# Interface substitutions in a minibinder against tRNA dimethylallyltransferase

The target is the tRNA-modifying enzyme tRNA dimethylallyltransferase from Spiroplasma citri, possibly represented here by a single domain. The site is an exposed β-strand edge flanked by helices. A 63-residue minibinder pairs its first strand with that edge and lays its helix alongside. All structures and binding changes described here are computational predictions rather than observations.

Target sequence: MHPNNRKRVWRALEYYLQTGILKSSNDHHRNEWYIEPYIIGLLPDKAELHQYLFDRVLRLTKQGLFAEVEAAYKYCNYDLTKQSMKIIGCSEIIRYLKGELSYEATLAAMVQANKFYAKKQITWFKHQLTNVHWYSFSYSQFDNLCQKIIVELKNSNYLKL

Starting binder sequence: MPFVVIIVVTKRKKKDGSYDRLRIFRFDGDDDEPRPTVVFVYDDDNFDVDEFRRRLREVLFRN

Predicted starting complex, target first:
């Protein structure tokens, strides 16, 4: 029945983040919660993200990703437009299976595909969302990040501190 | 590991004194479009610095 309450709230917040305009809803009470939020966005440190993506490709390969992609490819009658073929790195693995790439070239290409996807998502959020105070975060700088956010909130007079 | 985390701090409650709180949305899960991994909602009357730090740590270091 109401599995979409979080989606409705997210869509109203997304509208505000994209336009800067608080949006009314059909529910009388939902209109009123969007009075001037302070929005904080966190983006990962680039070097840490890239290392994570590299480690992820290696981990998934050891877990049998190539065999999984091959099976899905056959199941889809070799049709790359099918939803099950929309795995990051899938086309690179298929090129490997066809003999077009060496194993190591395939892994390198998969890492680049993951980096490109991450860059697209970050760029999408930065261009589509407005009124967001963006911070770069790092696990080694967590306490510094928290303090920086709190200080900025205090300097903006947004919190009673 | 989240690529993007969104945190919401609201300065004011709704006119009727209630809140419509946001919960963590799946970024990689249920929709065709990107969504942030985590959304917190705070107001200036109940913002607790120690709670904020604890919850943010849980999100960034999530299991």
């Amino acid at each position: 029945m109401h599995p979409n309450n979080r989606k409705r709230v997210w869509r109203a917040l997304e509208y505000y983040l994209q336009t800067g305009i608080l949006k009314s809803s059909n529910d009388h009470h939902r209109n009123e919660w969007y009075i001037e939020p302070y929005i904080i966005g966190l983006l990962p440190d680039k070097a840490e993200l890239h290392q994570y993506l590299f480690d992820r490709v290696l981990r998934l390969t050891k877990q049998g990703l190539f065999a999984e992609v091959e099976a899905a490819y056959k199941y889809c009658n070799y049709d790359l437009t099918k939803q099950s073929m929309k795995i990051i790195g899938c086309s690179e693995i298929i090129r490997y299976l066809k003999g077009e790439l060496s194993y190591e070239a395939t892994l390198a290409a998969m890492v680049q595909a993951n980096k490109f996807y991450a860059k697209k998502q970050i760029t999408w959020f930065k261009h589509q969302l407005t009124n967001v105070h963006w911070y770069s975060f790092s696990y080694s700088q967590f306490d510094n990040l928290c303090q920086k956010i709190i200080v900025e909130l205090k300097n903006s007079n947004y919190l009673k501190l | 590991m989240p690529f993007v985390v969104i945190i919401v701090v609201t300065k004011r409650k709704k006119k009727d004194g209630s809140y419509d709180r946001l919960r963590i949305f799946r970024f990689d899960g249920d929709d065709d479009e990107p969504r942030p991994t985590v959304v917190f909602v705070y107001d200036d009357d109940n913002f607790d610095v120690d709670e904020f730090r604890r919850r943010l740590r849980e999100v960034l270091f999530r299991n």

Each variant is built on and compared with the baseline, the best design up to that point. Substitutions carry forward only when a variant becomes the baseline.

## The helix end and outer loops

Variant 1 is D32P+L60V. Binder loop residue Asp32 has no persistent contact, while Leu60, near the helix end, rests against target Leu42, Phe137 and Phe142. From the prediction, it seems that this variant binds much more strongly than the starting design, and it becomes the baseline. The binder shifts: Pro32 meets target Asn5 and Val9, and Val60 keeps both phenylalanines while adding packing and a backbone hydrogen bond to target Tyr139. A stiffer loop and a better-seated helix may both contribute.

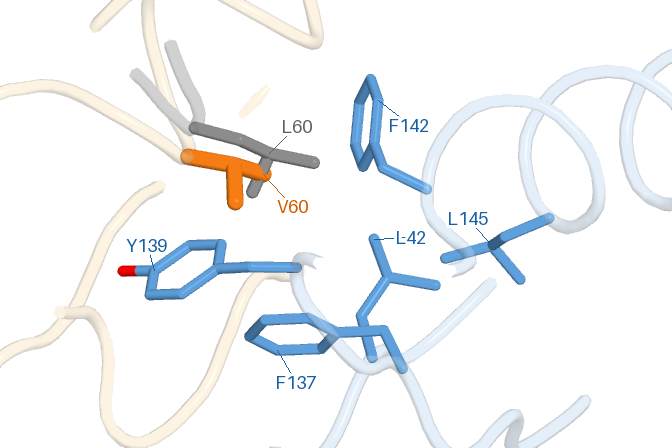
L60V, with the old side chain in gray, the new one in orange, and target residues including Phe137, Tyr139 and Phe142 in blue. Each close-up shows one of several predicted models, with close polar atoms joined by dashes; the text goes by what most predictions agree on, which may be fewer bonds.

Variant 2, R12K+K14F, alters the end of the binder's first strand, where Arg12 grazes target Trp33 and Tyr34 and loop residue Lys14 has no stable partner. Carrying these substitutions, the binder is predicted to attach about as firmly. Neither new side chain engages the target, which probably explains the result.

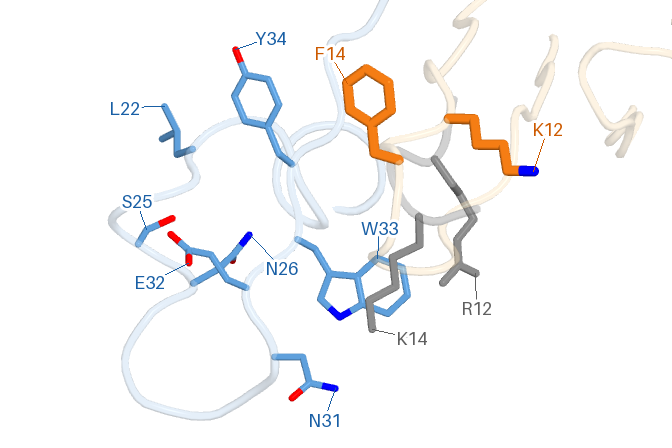
R12K+K14F near target Glu32, Trp33 and Tyr34.

## The strands and neighboring loops

Variant 3 is R21K+F27M+Y42L. On the binder's second strand, Arg21 is unengaged and Phe27 contacts target Val9, Leu13 and Phe125; binder loop residue Tyr42 touches target Leu159. The modelled complex is less tight than the baseline. In a shifted pose, Met27 only brushes target Val9 and Phe125, and binder Lys21 and Leu42 make no lasting contact. Lost aromatic packing at either site could be responsible.

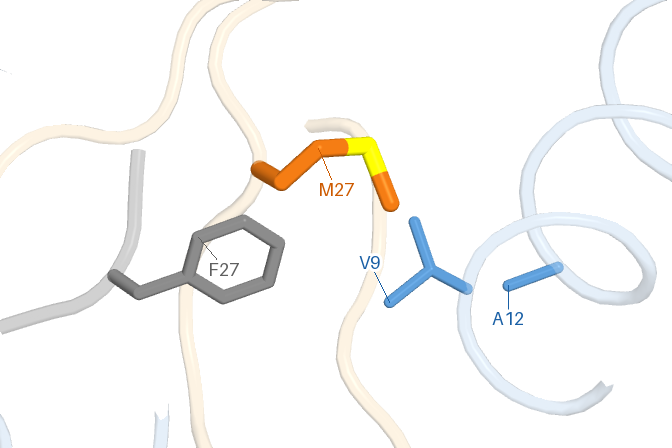
F27M near target Val9 and Ala12, with the old binder laid onto the new pose.

Variant 4 is F3L+D20F+F27Y. Binder Phe3, on the first strand, sits among target Leu49, Leu53, Tyr117, Ala118 and Gln121. On the second strand, Asp20 is free and Phe27 lies against target Val9, Leu13 and Phe125. In this binder, the combination boosts predicted binding and sets the new baseline. Leu3 fits against target Leu49, Ala118, Gln121 and Ile122, and binder Phe20 reaches target Leu159. Tyr27 touches target Met1, Val9 and Phe125 and hydrogen-bonds to Gln121. Both nonpolar and polar gains plausibly help, but their shares cannot be separated.

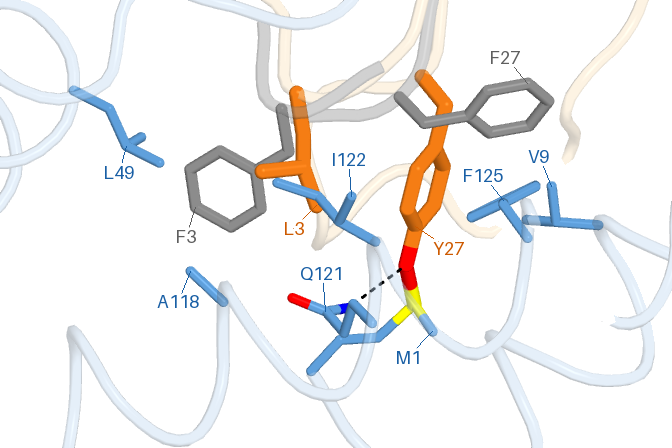
F3L+F27Y among target Val9, Leu49, Gln121, Ile122 and Phe125.

Variant 5, L3K+Y27K, replaces the binder leucine beside target Leu49 and Ile122 and the tyrosine bonded to target Gln121. The variant appears, by computation, to bind less strongly than the baseline. Lys3 leaves the pocket for target Phe137, and Lys27 only skims target Arg6. The cost of burying a charge at position 3 is a likely cause.

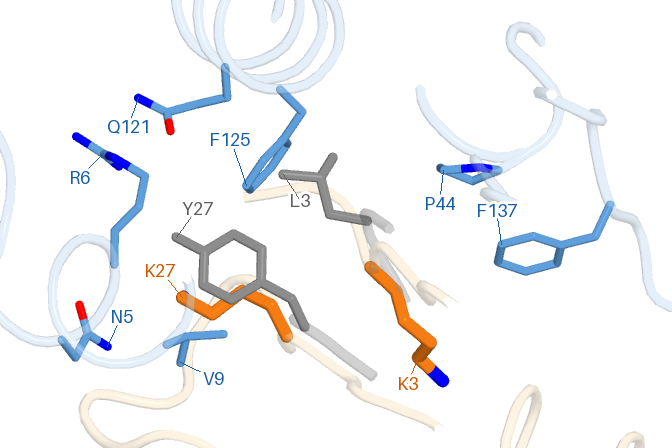
L3K+Y27K with target Arg6, Gln121, Phe125 and Phe137.

Variant 6 is K13R+P34M+R57D. Binder strand residue Lys13 touches target Trp33, loop residue Pro34 touches target Val9 and Ala12, and helix residue Arg57 contacts target Phe142 and forms a salt bridge with Asp143. With these changes, the binder is expected to hold with similar firmness. Arg13 and Asp57 preserve the packing, while Met34 moves to target Gln121. The salt bridge disappears, suggesting that it is dispensable.

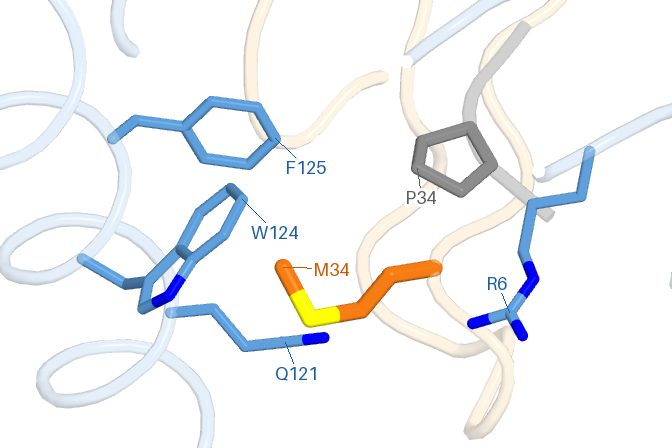
P34M near target Gln121, Trp124 and Phe125, with the old binder superposed on the new pose.

Variant 7 is I7V+G29L+V49F. Binder Ile7 pairs its backbone with target Ile40, loop residue Gly29 grazes target Met1, and helix residue Val49 touches target Ile150. The complex is predicted to be tighter, and this variant becomes the baseline. Val7 preserves the pairing, Leu29 reaches target Arg56, Ile88 and Tyr117, and Phe49 spans target Ile150, Lys154 and Leu159. Binder Val9 and Lys11 gain backbone hydrogen bonds to target Tyr158, although Tyr27 loses its bond to target Gln121. The larger side chains probably help by burying more nonpolar surface, but neither is tested alone.

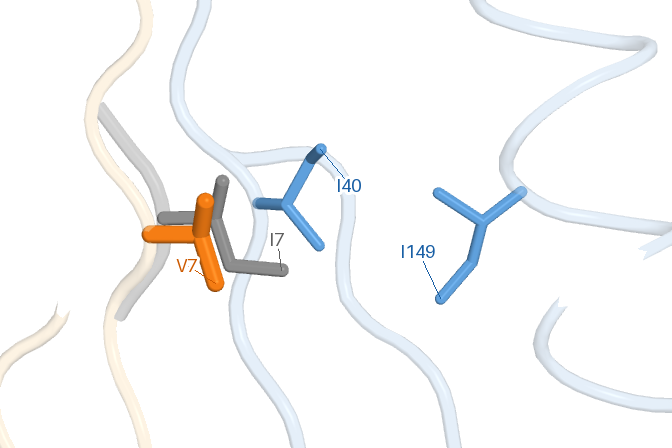
I7V beside target Ile40 and Ile149.

## The paired strand and its flanks

Variant 8 is V9S+K13F+D30P. Binder Val9 pairs with target Tyr38 and contacts Tyr158, binder Lys13 touches target Leu161, and loop residue Asp30 forms salt bridges with target Arg56 and Arg59. Together, the substitutions sharply reduce predicted binding. Ser9 retains only target Tyr158, Phe13 meets target Ile35, and Pro30 exchanges the salt bridges for target Ile88. The strand slips in register, so that binder Val5 and Val7 pair with target Ile40 and Tyr38. Serine's weaker strand preference and the lost charge may both matter.

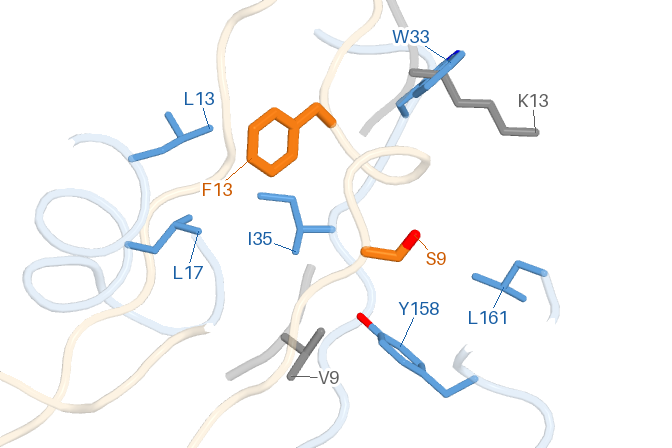
V9S+K13F near target Ile35, Tyr158 and Leu161, with the old binder laid onto the new pose.

Variant 9, V4A+R57K, changes a binder strand valine resting on target Leu43, Phe125 and Trp134, and the helix arginine paired with target Asp143. In the model, it seems to bind about as strongly as the baseline. Lys57 conserves the salt bridge, but Ala4 keeps only target Phe125, and binder Leu3 loses much of its packing. The contacts do not explain this tolerance.

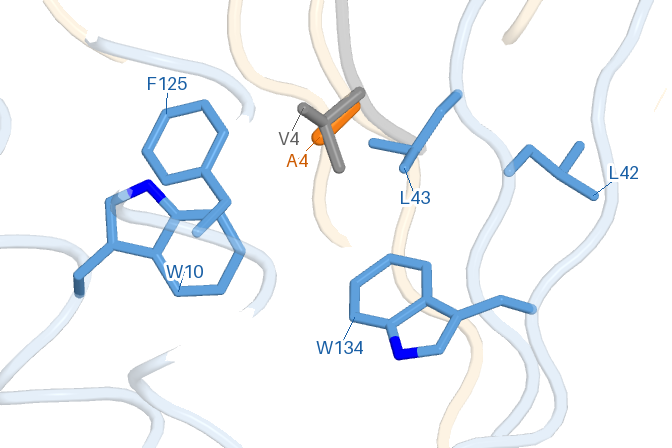
V4A beside target Leu43, Phe125 and Trp134.

Variant 10 is K11Q+Y27P+R57A. Binder strand residue Lys11 lies along target Ile35, Tyr158 and Leu161 and hydrogen-bonds to Tyr158, Leu159 and Leu161. Binder Tyr27 covers target Val9, Leu13 and Phe125, and Arg57 pairs with target Asp143. So substituted, the binder is predicted to attach far less firmly. The pose shifts, Gln11 keeps only its backbone bond to target Tyr158, Pro27 scarcely reaches target Gln121, and Ala57 loses the salt bridge. Proline, lacking an amide hydrogen, may distort the second strand and compound the losses at position 11.

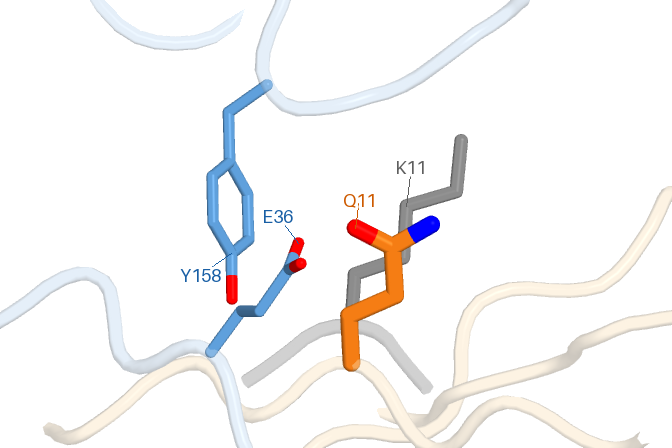
K11Q near target Glu36 and Tyr158, with the old binder superposed on the new pose.

## The interface rim

Variant 11 is R23E+F47Y+R57K. Binder Arg23, on the second strand, hydrogen-bonds to target Tyr16, loop residue Phe47 contacts target Leu153 and Leu159, and Arg57 pairs with target Asp143. The computed complex is about as tight as the baseline. Glu23 disengages, Tyr47 retains target Leu159, and Lys57 keeps the salt bridge. The lost contacts presumably contribute little.

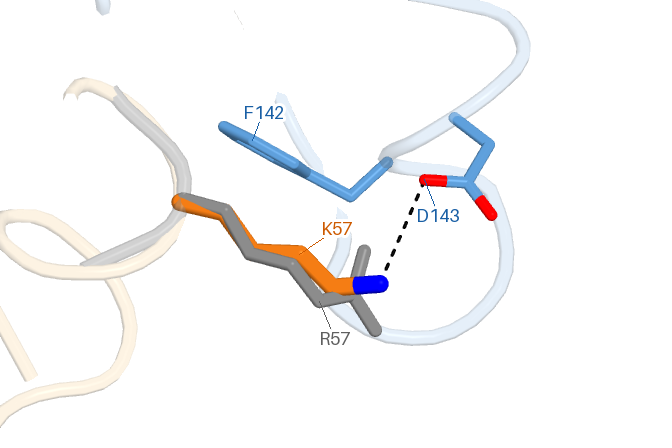
R57K beside target Phe142 and Asp143.

Variant 12 is Y27K+L29I+P32S. Binder Tyr27 contacts target Val9, Leu13 and Phe125; in the following loop, Leu29 contacts target Arg56, Ile88 and Tyr117, and Pro32 grazes target Asn5. In this binder, the set leaves predicted binding essentially unaltered. Ile29 keeps the same partners, Ser32 is free, and Lys27 lies against target Phe125 and hydrogen-bonds to Gln121. Lysine's tolerability here points toward L3K as the liability in variant 5, although the baselines differ.

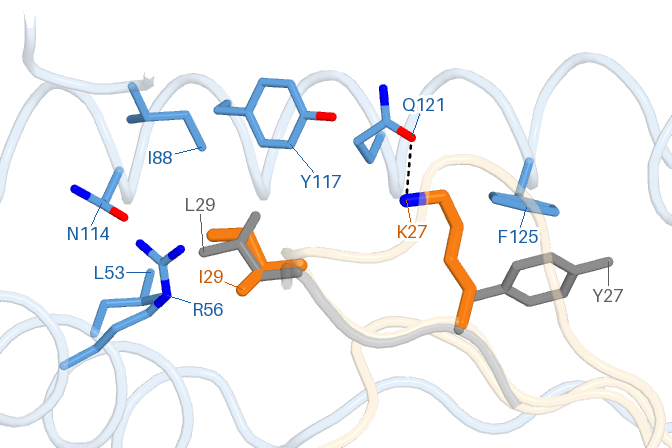
Y27K+L29I among target Arg56, Ile88, Tyr117, Gln121 and Phe125.

Variant 13, T10S+G17K, replaces a binder strand threonine touching target Pro37 and an unengaged loop glycine. It appears to match the baseline in predicted strength. Ser10 lightly touches target Pro37 and Tyr158, and Lys17 finds no partner, suggesting that the threonine methyl group adds little.

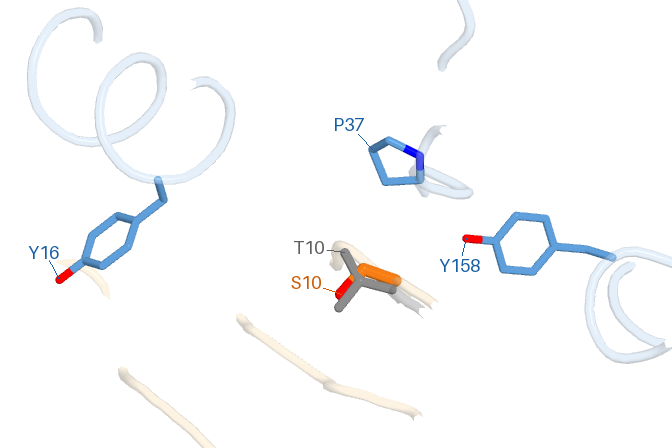
T10S near target Tyr16, Pro37 and Tyr158.

## The strand edge and the target's C-terminal region

Variant 14 is K11F+R12K+F61R. Binder Lys11 hydrogen-bonds to the target's C-terminal loop, Arg12 forms a salt bridge with target Glu32, and helix residue Phe61 rests on target Tyr139 and Phe142. Carrying these changes, the binder is expected to attach less firmly. It adopts a different pose, with Phe11 pairing with target Tyr38, Lys12 meeting target Thr19 and Pro37, and Arg61 only brushing target Tyr139. Lost aromatic packing at the helix end may contribute, but the rearrangement obscures individual effects.

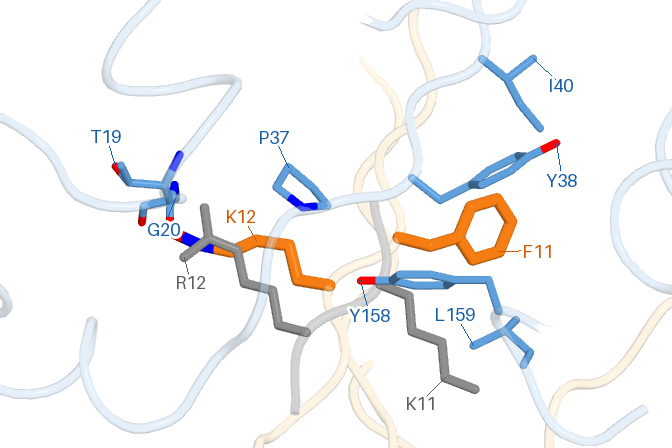
K11F+R12K near target Thr19, Pro37, Tyr38 and Tyr158, with the old binder laid onto the new pose.

Variant 15, V9I+E33F, changes the binder valine paired with target Tyr38 and a loop glutamate salt-bridged to target Arg8. The complex is modelled as roughly as tight as the baseline. Ile9 keeps the backbone bonds and adds packing against target Tyr38 and Leu153, whereas Phe33 makes only glancing contact. Gain and loss may cancel.

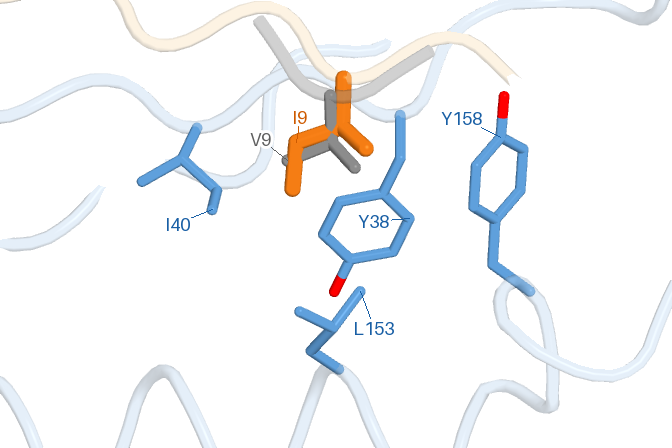
V9I among target Tyr38, Ile40, Leu153 and Tyr158.

Variant 16 is V5H+D30Y+V60Y. Binder Val5 pairs with target Leu42, Asp30 bridges target Arg56 and Arg59, and Val60 sits among target Phe137, Tyr139 and Phe142. The combination reduces predicted binding. His5 keeps the pairing, and Tyr30 trades the salt bridges for wider packing and a hydrogen bond to target Asn114. Tyr60 gains target Leu42 but loses Phe142, and binder Met1 and Pro2 shed contacts. Lost charge pairing and crowding by larger side chains are plausible causes.

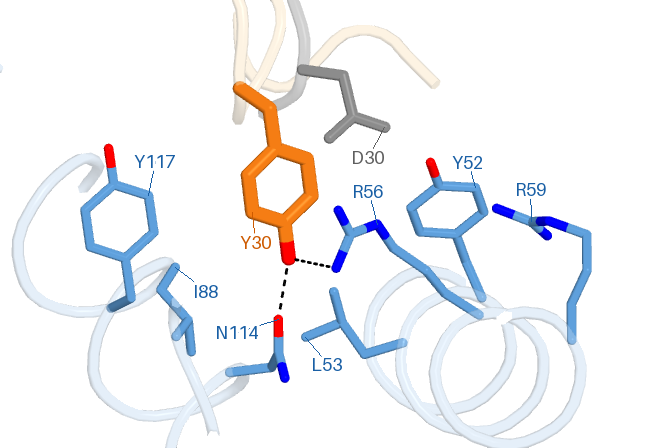
D30Y among target Arg56, Arg59, Ile88, Asn114 and Tyr117.

Variant 17 is V9I+K11Y+R53V. Binder Val9 and Lys11 both engage target Tyr158, while helix residue Arg53 touches target Cys146 and Ile150 and hydrogen-bonds to Gln147. By prediction, this variant seems to bind about as strongly as the baseline. Ile9 again adds target Tyr38 and Leu153 packing, Tyr11 preserves most of lysine's contacts, and Val53 keeps only target Cys146. Gains on the strand may offset losses on the helix.

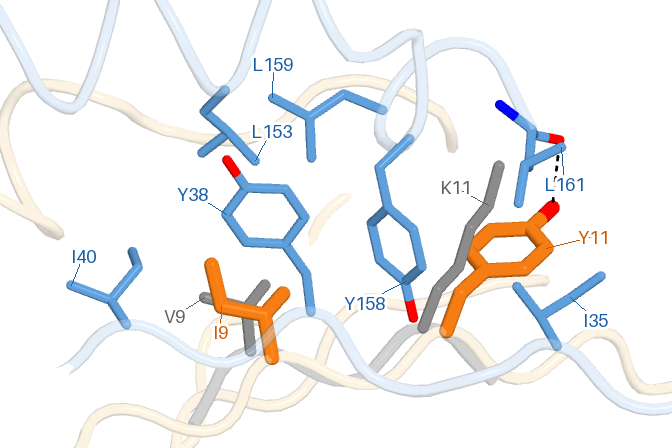
V9I+K11Y among target Ile35, Tyr38, Leu153, Tyr158 and Leu161.

## The whole interface

The best design is variant 7, which carries F3L+I7V+D20F+F27Y+G29L+D32P+V49F+L60V. It is predicted to bind far more strongly than the starting design, and its interface is modelled with confidence.

Final binder sequence: MPLVVIVVVTKRKKKDGSYFRLRIFRYDLDDPEPRPTVVFVYDDDNFDFDEFRRRLREVVFRN

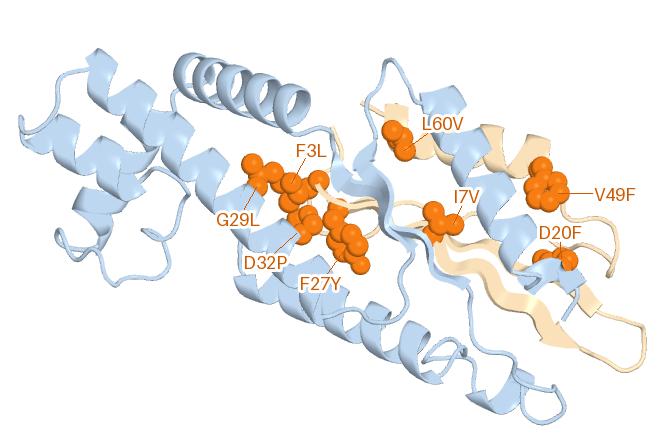
The final complex, with the target in pale blue, the binder in pale orange and the side chains that differ from the start as orange spheres.

The predictions favor a binder strand whose positions 5, 7 and 9 pair with target Leu42, Ile40 and Tyr38, using β-branched residues such as valine. Position 11 suits lysine or tyrosine lying along the target's C-terminal loop. Nonpolar side chains surround this strand: leucine at 3 near target Leu49 and Ile122, leucine or isoleucine at 29 against target Ile88 and Tyr117, and phenylalanines at 20 and 49 on target Leu159. A compact valine at 60 and phenylalanine at 61 meet target Tyr139 and Phe142. Position 27 suits a side chain that reaches target Phe125, and aspartate at 30 complements target Arg56 and Arg59. Binder positions 10, 14, 17, 23, 33 and 57 accept change more readily.

Because substitutions come in groups, individual liabilities remain inferences. The predictions disfavor combinations that put charge at 3 or 61, serine at 9, proline at 27 or bulky rings at 5 and 60, or that remove the acidic side chain at 30.